The surface this nanobody covers, on a DUF3887 domain-containing protein, is made of a helix, the strand beside it and a loop near the C-terminus. Hydrophobic side chains run through the middle, with acidic residues around them.

Target sequence: MAPVSTDKLPEISDKLIRHISQGEEAEAVEMLDPHVREDLPWSVIVDVWTSILTDFGELQEITDQTIVPIKGDRNAASASEALSTKSTGTSVVVSTLNHEAGELMSRIAVSREGTVVGVLFLTPDATDYPF

Starting nanobody: QVQLVESGGGLVQAGGSLRLSCAASGFKFSLYAMAWFRRAPGKEREFVAAIYPSGSITYYTDSVKGRFTISRDHAKNTVSLQMNSLRPEDTAVYYCARSRYEFGILPKRLEYYWGQGTRVTVSA

Co-folded model of the target and the binder:
């Protein structure tokens, strides 16, 4: 199967985050890789997003998107363990989430097939994350 | 720096109750899962309970279900463990724990940072 085009990765990340912010469960879950859906249940995603809303308010804008490949050596092995899937060909879309009361960084891991295999929401200065 | 300070341990008779508290500082509390682990004499540390960031999702090991309740207070940056119907088998050092990452919706169980622990002794 051909890898997803790099041009599509920001769209995938943006779409997922907007589905989460709008409570669109079916649409969000459909974007998740079937093999990881049990480990990324919608209820957990909602719990995290609810906490974000409490402290940061509503999402206003997604900006500054960049794509970082999961690199070889130790980072790739660590990411594979955290994602419960192969990290080969997996890319991470890094975005700034501008909320009413501050900003967050999102990191969305997307497989070669274009499915989401990992989701992180972090403070902008975070330096410790698996992918 | 991440700080997790447990309190509320002590000696209690079987059938009694005890409430553990953990004061958290040095990180954005609301973005992390929090947990309690325990280490009984001669045993390895084991999972007791976890609570996800908003507090709506909780997990318990089977031996404490129905007796223990984990909760969190975002205004005070605390996580608590209410322990009811205590048994001698609950005797352990109890550790507050924070998930390693601010929040990762990870496909695997969370890694944790640990507090120093608070001792609970349940006498027959």
């Amino acid at each position: 199967m051909a890898p997803v085009s790099t041009d599509k990765l920001p769209e995938i990340s943006d779409k997922l985050i907007r589905h989460i912010s709008q409570g669109e469960e079916a649409e969000a879950v459909e974007m998740l890789d079937p093999h990881v859906r049990e480990d990324l249940p919608w209820s957990v995603i909602v719990d995290v997003w609810t906490s974000i809303l409490t402290d940061f308010g509503e999402l206003q804008e997604i900006t500054d998107q960049t794509i970082v490949p999961i690199k070889g050596d130790r980072n790739a092995a660590s990411a594979s363990e955290a994602l419960s899937t192969k990290s080969t060909g997996t890319s991470v879309v890094v975005s700034t989430l501008n909320h009413e009361a501050g900003e967050l960084m999102s990191r969305i891991a997307v497989s070669r097939e274009g499915t989401v295999v990992g989701v992180l929401f972090l403070t902008p200065d975070a330096t410790d994350y698996p992918f | 720096q991440v700080q997790l300070v447990e309190s509320g341990g002590g000696l209690v008779q079987a059938g009694g109750s005890l409430r553990l508290s953990c004061a958290a500082s040095g990180f954005k509390f609301s973005l992390y899962a929090m947990a309690w682990f325990r280490r009984a004499p001669g045993k390895e540390r084991e999972f007791v309970a976890a609570i996800y960031p908003s507090g709506s999702i909780t997990y318990y090991t089977d031996s404490v279900k129905g007796r223990f309740t984990i909760s969190r207070d975002h205004a005070k940056n605390t996580v608590s463990l209410q322990m009811n119907s205590l048994r001698p088998e609950d005797t352990a050092v109890y550790y507050c724990a924070r998930s390693r990452y601010e929040f990762g919706i990870l496909p695997k169980r969370l890694e944790y940072y640990w507090g120093q622990g608070t001792r609970v002794t349940v006498s027959a």

Every structure and every verdict on binding here comes from a computed interface, not a measurement. Numbering is sequential along each chain and follows no antibody scheme. Each step alters the incumbent, the best design so far, and all substitutions are in the binder.

Step 1, I to L at position 105 in CDR3, is predicted to leave binding about the same. The isoleucine only grazes target L40, V119 and L120, while the leucine settles against target L40. Moving the branch along an equally hydrophobic side chain seems to matter little here, and the starting design remains the incumbent.

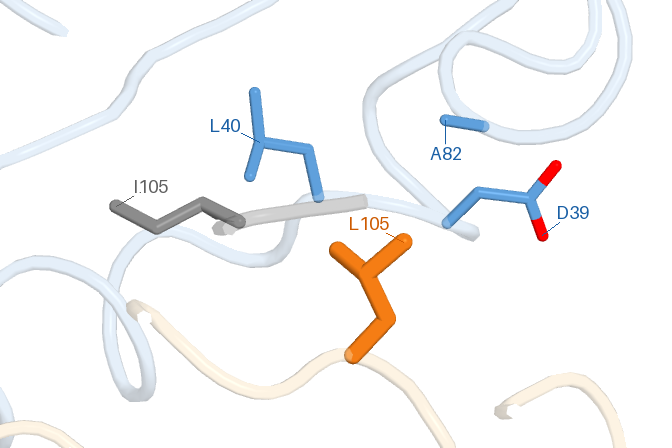
I to L at position 105 near target D39, L40 and A82, with the old binder laid onto the new pose, the old side chain gray, the new one orange and target residues blue. The close-ups each come from a single predicted structure, whose polar contacts are dashed; a bond that most other predictions lack is treated as absent in the text.

Step 2 is Y to K at position 101 in CDR3, and the variant is predicted to bind far more weakly. The tyrosine lies against D128, Y129 and P130 in the target's loop, whereas the lysine variant cannot be placed reliably. Lysine could in principle pair with the aspartate, but a flexible charged chain is probably a poor substitute for a broad ring.

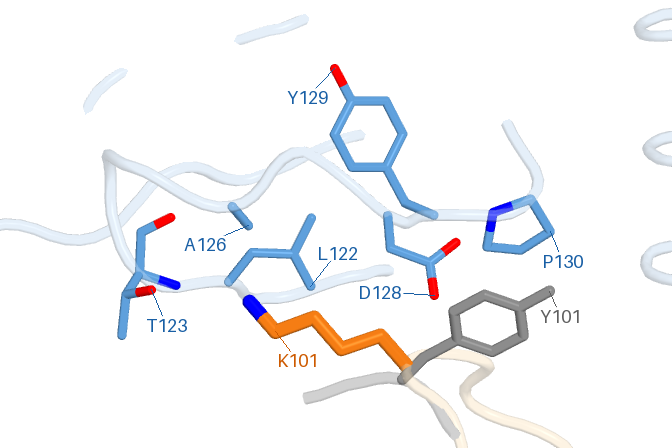
Y to K at position 101, with the variant laid onto the earlier pose beside target D128, Y129 and P130.

In step 3, Y to L at position 101 is predicted to diminish binding sharply. The ring's packing against target D128, Y129 and P130 again gives way to an uncertain binding mode. Hydrophobicity alone appears insufficient, perhaps because proline and tyrosine both pack well against a flat aromatic face. The tyrosine stays.

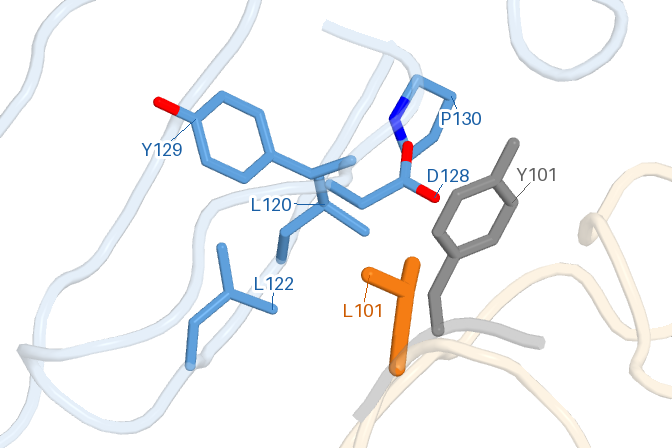
Y to L at position 101, with target L120, L122, D128, Y129 and P130.

Step 4 combines Y to W at position 52 in CDR2 with I to P at position 105, and predicted binding is much weaker. In the incumbent, binder Y52 rests on target V44 and binder I105 brushes target L40, V119 and L120; the variant has no dependable placement. Tryptophan may crowd the helix, or proline may distort CDR3, but this step cannot separate the two. Neither is kept.

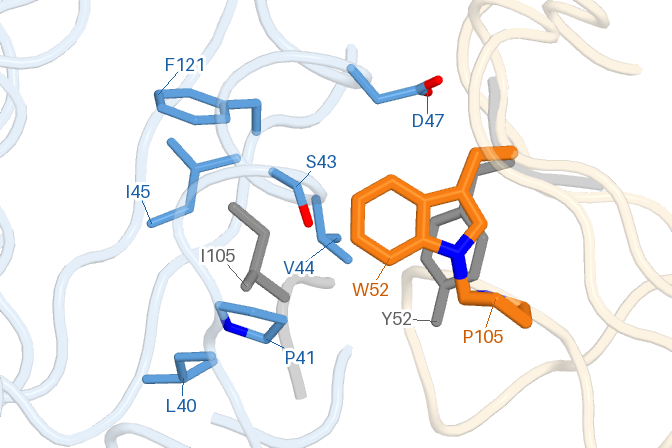
Y to W at position 52 and I to P at position 105, with the variant laid onto the earlier pose near target L40, V44, D47 and F121.

Step 5, R to E at position 100 in CDR3, is predicted to diminish binding. The arginine forms a salt bridge with target D128, and with glutamate the pose becomes uncertain. The likely reason is that an attraction has been exchanged for a repulsion between carboxylates, so the starting design holds.

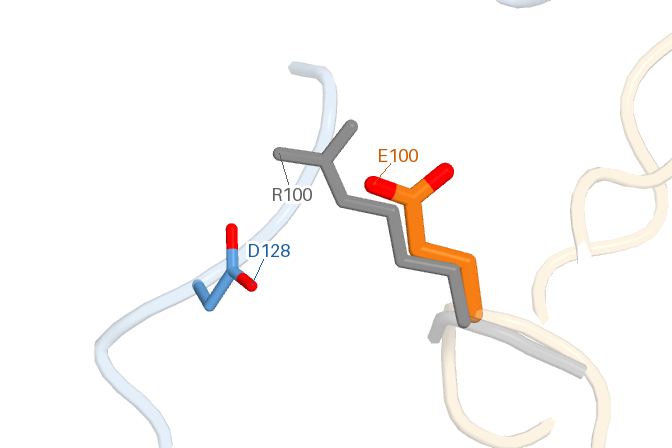
R to E at position 100, beside target D128.

With step 6, I to T at position 57 in CDR2, the nanobody is predicted to bind far more tightly. The isoleucine simply leans on target S43 and D47. Threonine keeps the packing against D47, hydrogen-bonds to the backbone of S43 and adds a backbone hydrogen bond to D47. It is β-branched like isoleucine, but its hydroxyl probably suits this polar stretch of helix better.

Elsewhere, binder F103 exchanges target V44 for I52, and binder K28 loses its salt bridge to target D55 and its contact with target F56. This variant becomes the incumbent.

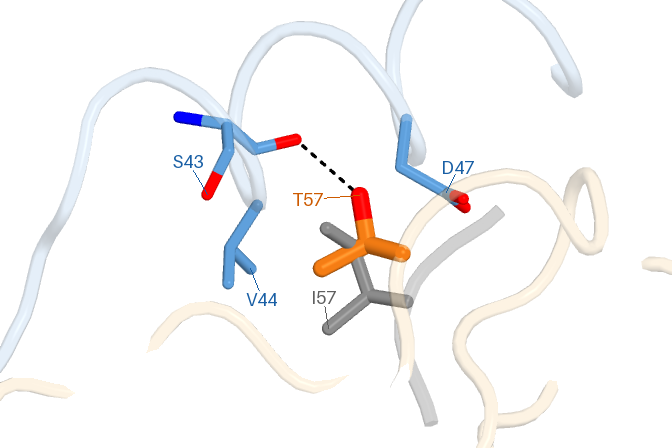
I to T at position 57, with target S43, V44 and D47.

Step 7 makes two CDR3 substitutions, L to K at position 106 and E to M at position 111, which together are predicted to diminish binding greatly. The leucine sits against target L120 and P130, while the lysine instead forms a salt bridge with target E38, and the pose shifts. Position 111 has no persistent contact before or after.

Binder K28 gains packing on target D55 and binder T57 a hydrogen bond to target D47, but the hydrogen bonds from binder G55, T57 and E102 to target D47, S43 and T123, respectively, are lost. An ion pair may be poor compensation for hydrophobic packing, although neither substitution is tested alone. Both are dropped.

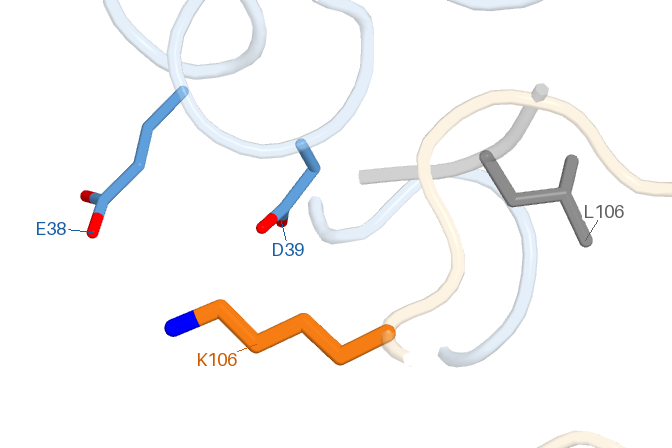
L to K at position 106 near target E38 and D39, with the old binder laid onto the new pose.

Step 8, Y to I at position 101, gives a variant predicted to bind more weakly. Where tyrosine packs against target D128, Y129 and P130, isoleucine only skims those residues and target L120. As with lysine and leucine, the missing ring is the probable cause, though the contacts do not explain why isoleucine costs less. The incumbent is unchanged.

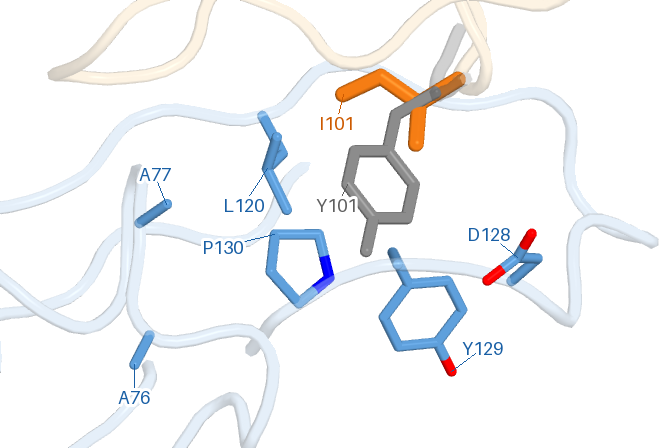
Y to I at position 101, with target L120, D128, Y129 and P130.

Step 9 pairs I to L at position 105 with Y to I at position 113, both in CDR3, and is predicted to boost binding. In the incumbent, binder I105 now packs against target I45, V48, V119 and F121. Leucine gives up I45, keeps the rest and reaches target L40 and L120. At position 113, the tyrosine makes only glancing contact with target D128, and the isoleucine has no lasting partner. Target D47 gains a hydrogen bond from binder T57 and loses the backbone bond from binder G55.

Leucine may fit this hydrophobic patch better once binder T57 is present, but it made no appreciable difference alone in step 1, so the credit stays with the pair. Both substitutions are carried forward.

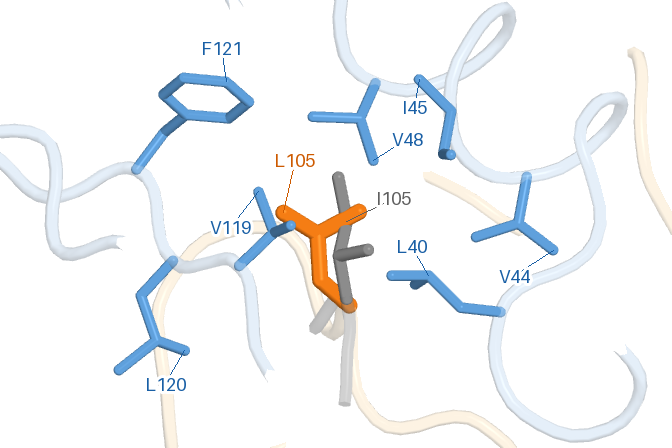
I to L at position 105, among target L40, I45, V48, V119, L120 and F121.

In step 10, R to E at position 109 in CDR3 yields a design predicted to bind more tightly. The arginine forms a salt bridge with target D39, hydrogen-bonds to the backbone of target E81 and touches target A82, while the glutamate holds no steady contact. Those local losses do not explain the gain.

Farther away, binder L31 meets target T123, binder G55 recovers its backbone bond to target D47, and binder T57 packs against target S43 while giving up a hydrogen bond to D47. Releasing the arginine may let the other loops seat better. This variant takes over as the incumbent.

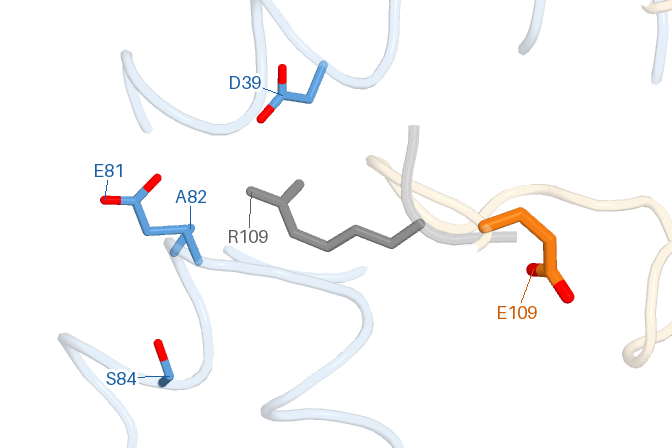
R to E at position 109, with target D39, E81, A82 and S84.

Step 11 brings G to Q at position 55 in CDR2 and P to E at position 107 in CDR3, and the result is predicted to bind much more weakly. Glutamine preserves the glycine's backbone bond to target D47, but glutamate loses the proline's packing against target D39. Binder S30, P53 and L106 also lose contacts with target S51, V48 and P130, respectively. Putting an acid near D39, loosening CDR3 or straining the CDR2 turn could each contribute, and neither substitution is retained.

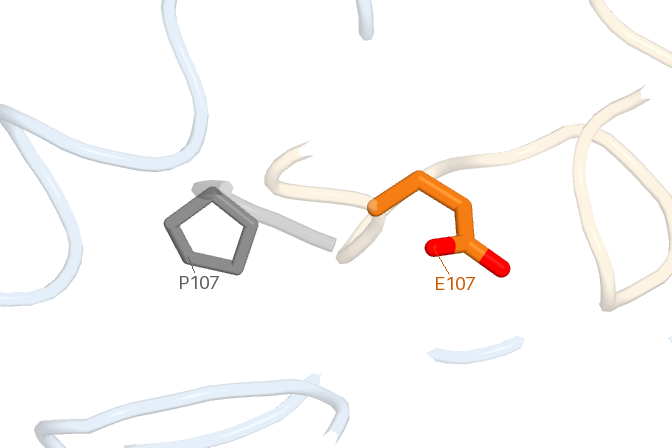
P to E at position 107, with the old binder laid onto the new pose and no target residue close enough to draw.

Step 12, S to R at position 54 with G to S at position 55, is predicted to diminish binding severely. Binder S54 hydrogen-bonds to target D47 through both backbone and side chain, and packs against target D47 and T50. Arginine lies farther along the helix, on target S51 and T54, while the new serine at position 55 scarcely reaches D47 and lacks the glycine's backbone bond. Binder P53 comes off target V48, and binder T57 off target S43 and V44. Together the larger residues seem to unseat the CDR2 turn, and the incumbent stands.

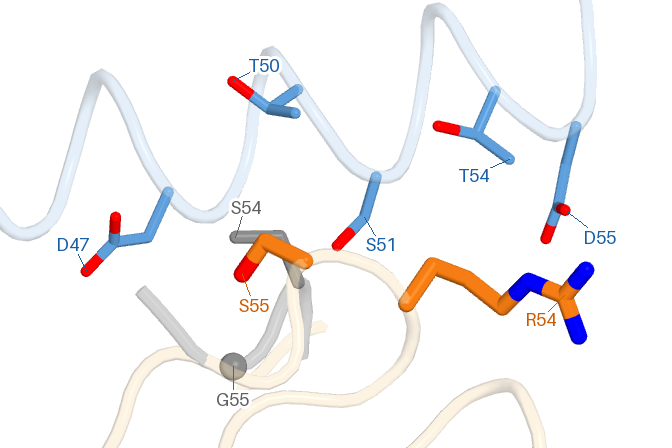
S to R at position 54 and G to S at position 55, with target D47, T50, S51, T54 and D55.

For step 13, S to G at position 54, the prediction is weaker binding. Glycine keeps the backbone bond to target D47 but loses the hydroxyl's hydrogen bond and the packing on target D47 and T50. Binder L31 also leaves target T123, and binder T57 no longer packs against target S43 and V44. Being small is apparently not enough here, and the serine is kept.

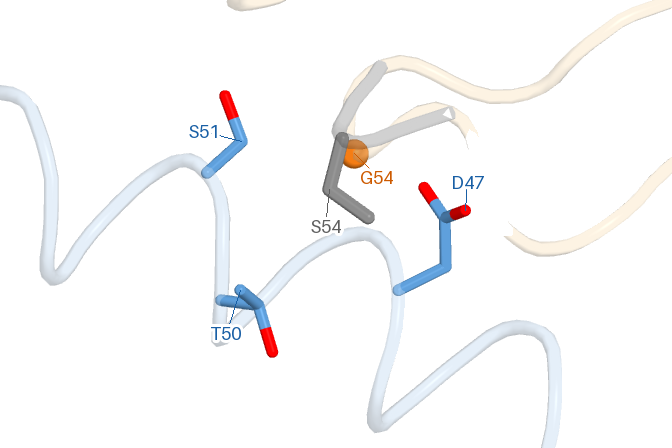
S to G at position 54, with target D47, T50 and S51.

Step 14 joins S to N at position 56 in CDR2 with F to Y at position 103 in CDR3, and predicted binding is essentially unchanged. Asparagine retains the backbone bond to target D47 but not the serine's side-chain bond, and tyrosine covers target V48, I52 and F121 as phenylalanine does. Binder T57 gains a hydrogen bond to target D47 as binder G55 loses its own, and binder K108 forms a salt bridge with target E81. The gains and losses may cancel, and the incumbent is not replaced.

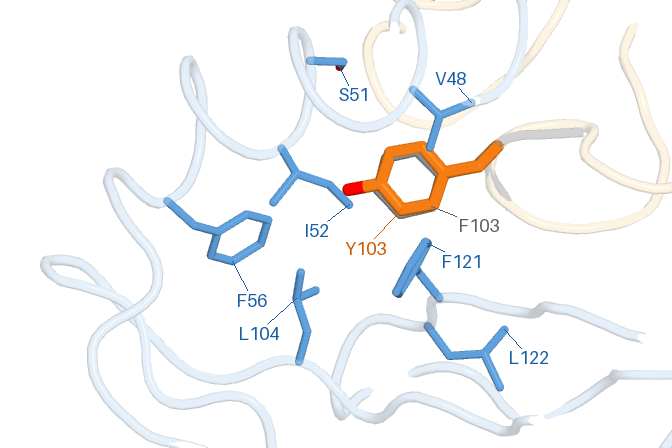
F to Y at position 103, with target V48, S51, I52 and F121.

In step 15, F to L at position 103 and P to K at position 107 are together predicted to diminish binding. Both positions keep their partners: target V48, I52 and F121 for the first, and target D39 for the second. The losses lie elsewhere, in the packing of binder L31 on target T123 and of binder T57 on target S43 and V44. Leucine may fill the site less fully, or CDR3 may miss the proline's rigidity, but the effects cannot be separated. Neither substitution is adopted.

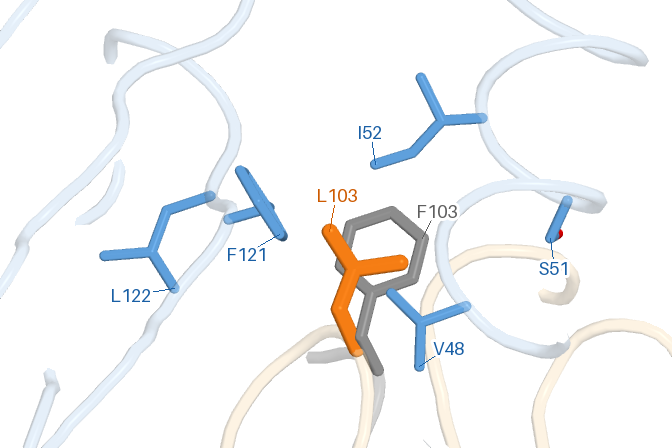
F to L at position 103, with target V48, S51, I52, F121 and L122.

The best design overall is the one from step 10, which is predicted to bind far more tightly than the start and has a confidently modelled interface. It carries I to T at position 57, I to L at position 105, R to E at position 109 and Y to I at position 113.

Final nanobody: QVQLVESGGGLVQAGGSLRLSCAASGFKFSLYAMAWFRRAPGKEREFVAAIYPSGSTTYYTDSVKGRFTISRDHAKNTVSLQMNSLRPEDTAVYYCARSRYEFGLLPKELEYIWGQGTRVTVSA

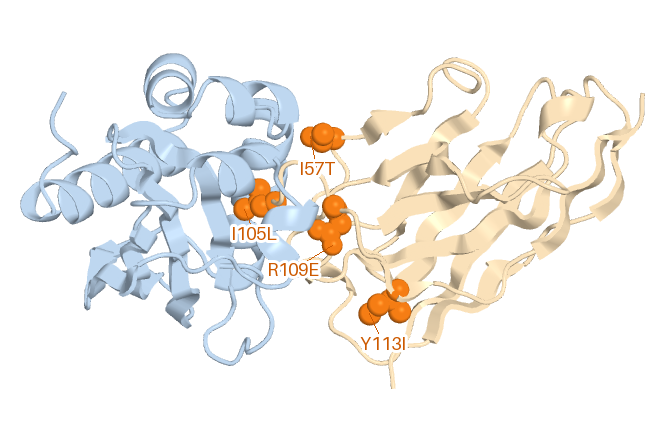
The whole final complex, with the target pale blue, the binder pale orange and the side chains that differ from the start as orange spheres.

Against the target's helix, the predictions favor a compact, polar CDR2 turn. Binder S54, G55, S56 and T57 surround target D47 with backbone hydrogen bonds, and small hydroxyl-bearing side chains are preferred at positions 54 and 57. Alongside, binder Y52, P53 and Y59 cover target V44 and V48, and binder S30 bonds to target S51 and D55.

In CDR3 they favor hydrophobic side chains across the helix and strand: an aromatic ring at position 103, an aliphatic residue at 105, and probably leucine at 106 and proline at 107, though much of that evidence comes from paired substitutions. The target's C-terminal loop is best met by tyrosine at binder position 101 and arginine at 100, opposite target D128, with binder E102 hydrogen-bonding to target T123. Binder positions 109 and 113 need no lasting contact.

The changes to avoid, on these predictions, are removing the ring at position 101, reversing the charge at 100, stripping the hydroxyl from 54 and enlarging 54 and 55 together. Charged residues at 106 or 107 are also suspect, since every variant carrying one is predicted to bind more weakly, even when it gains a salt bridge.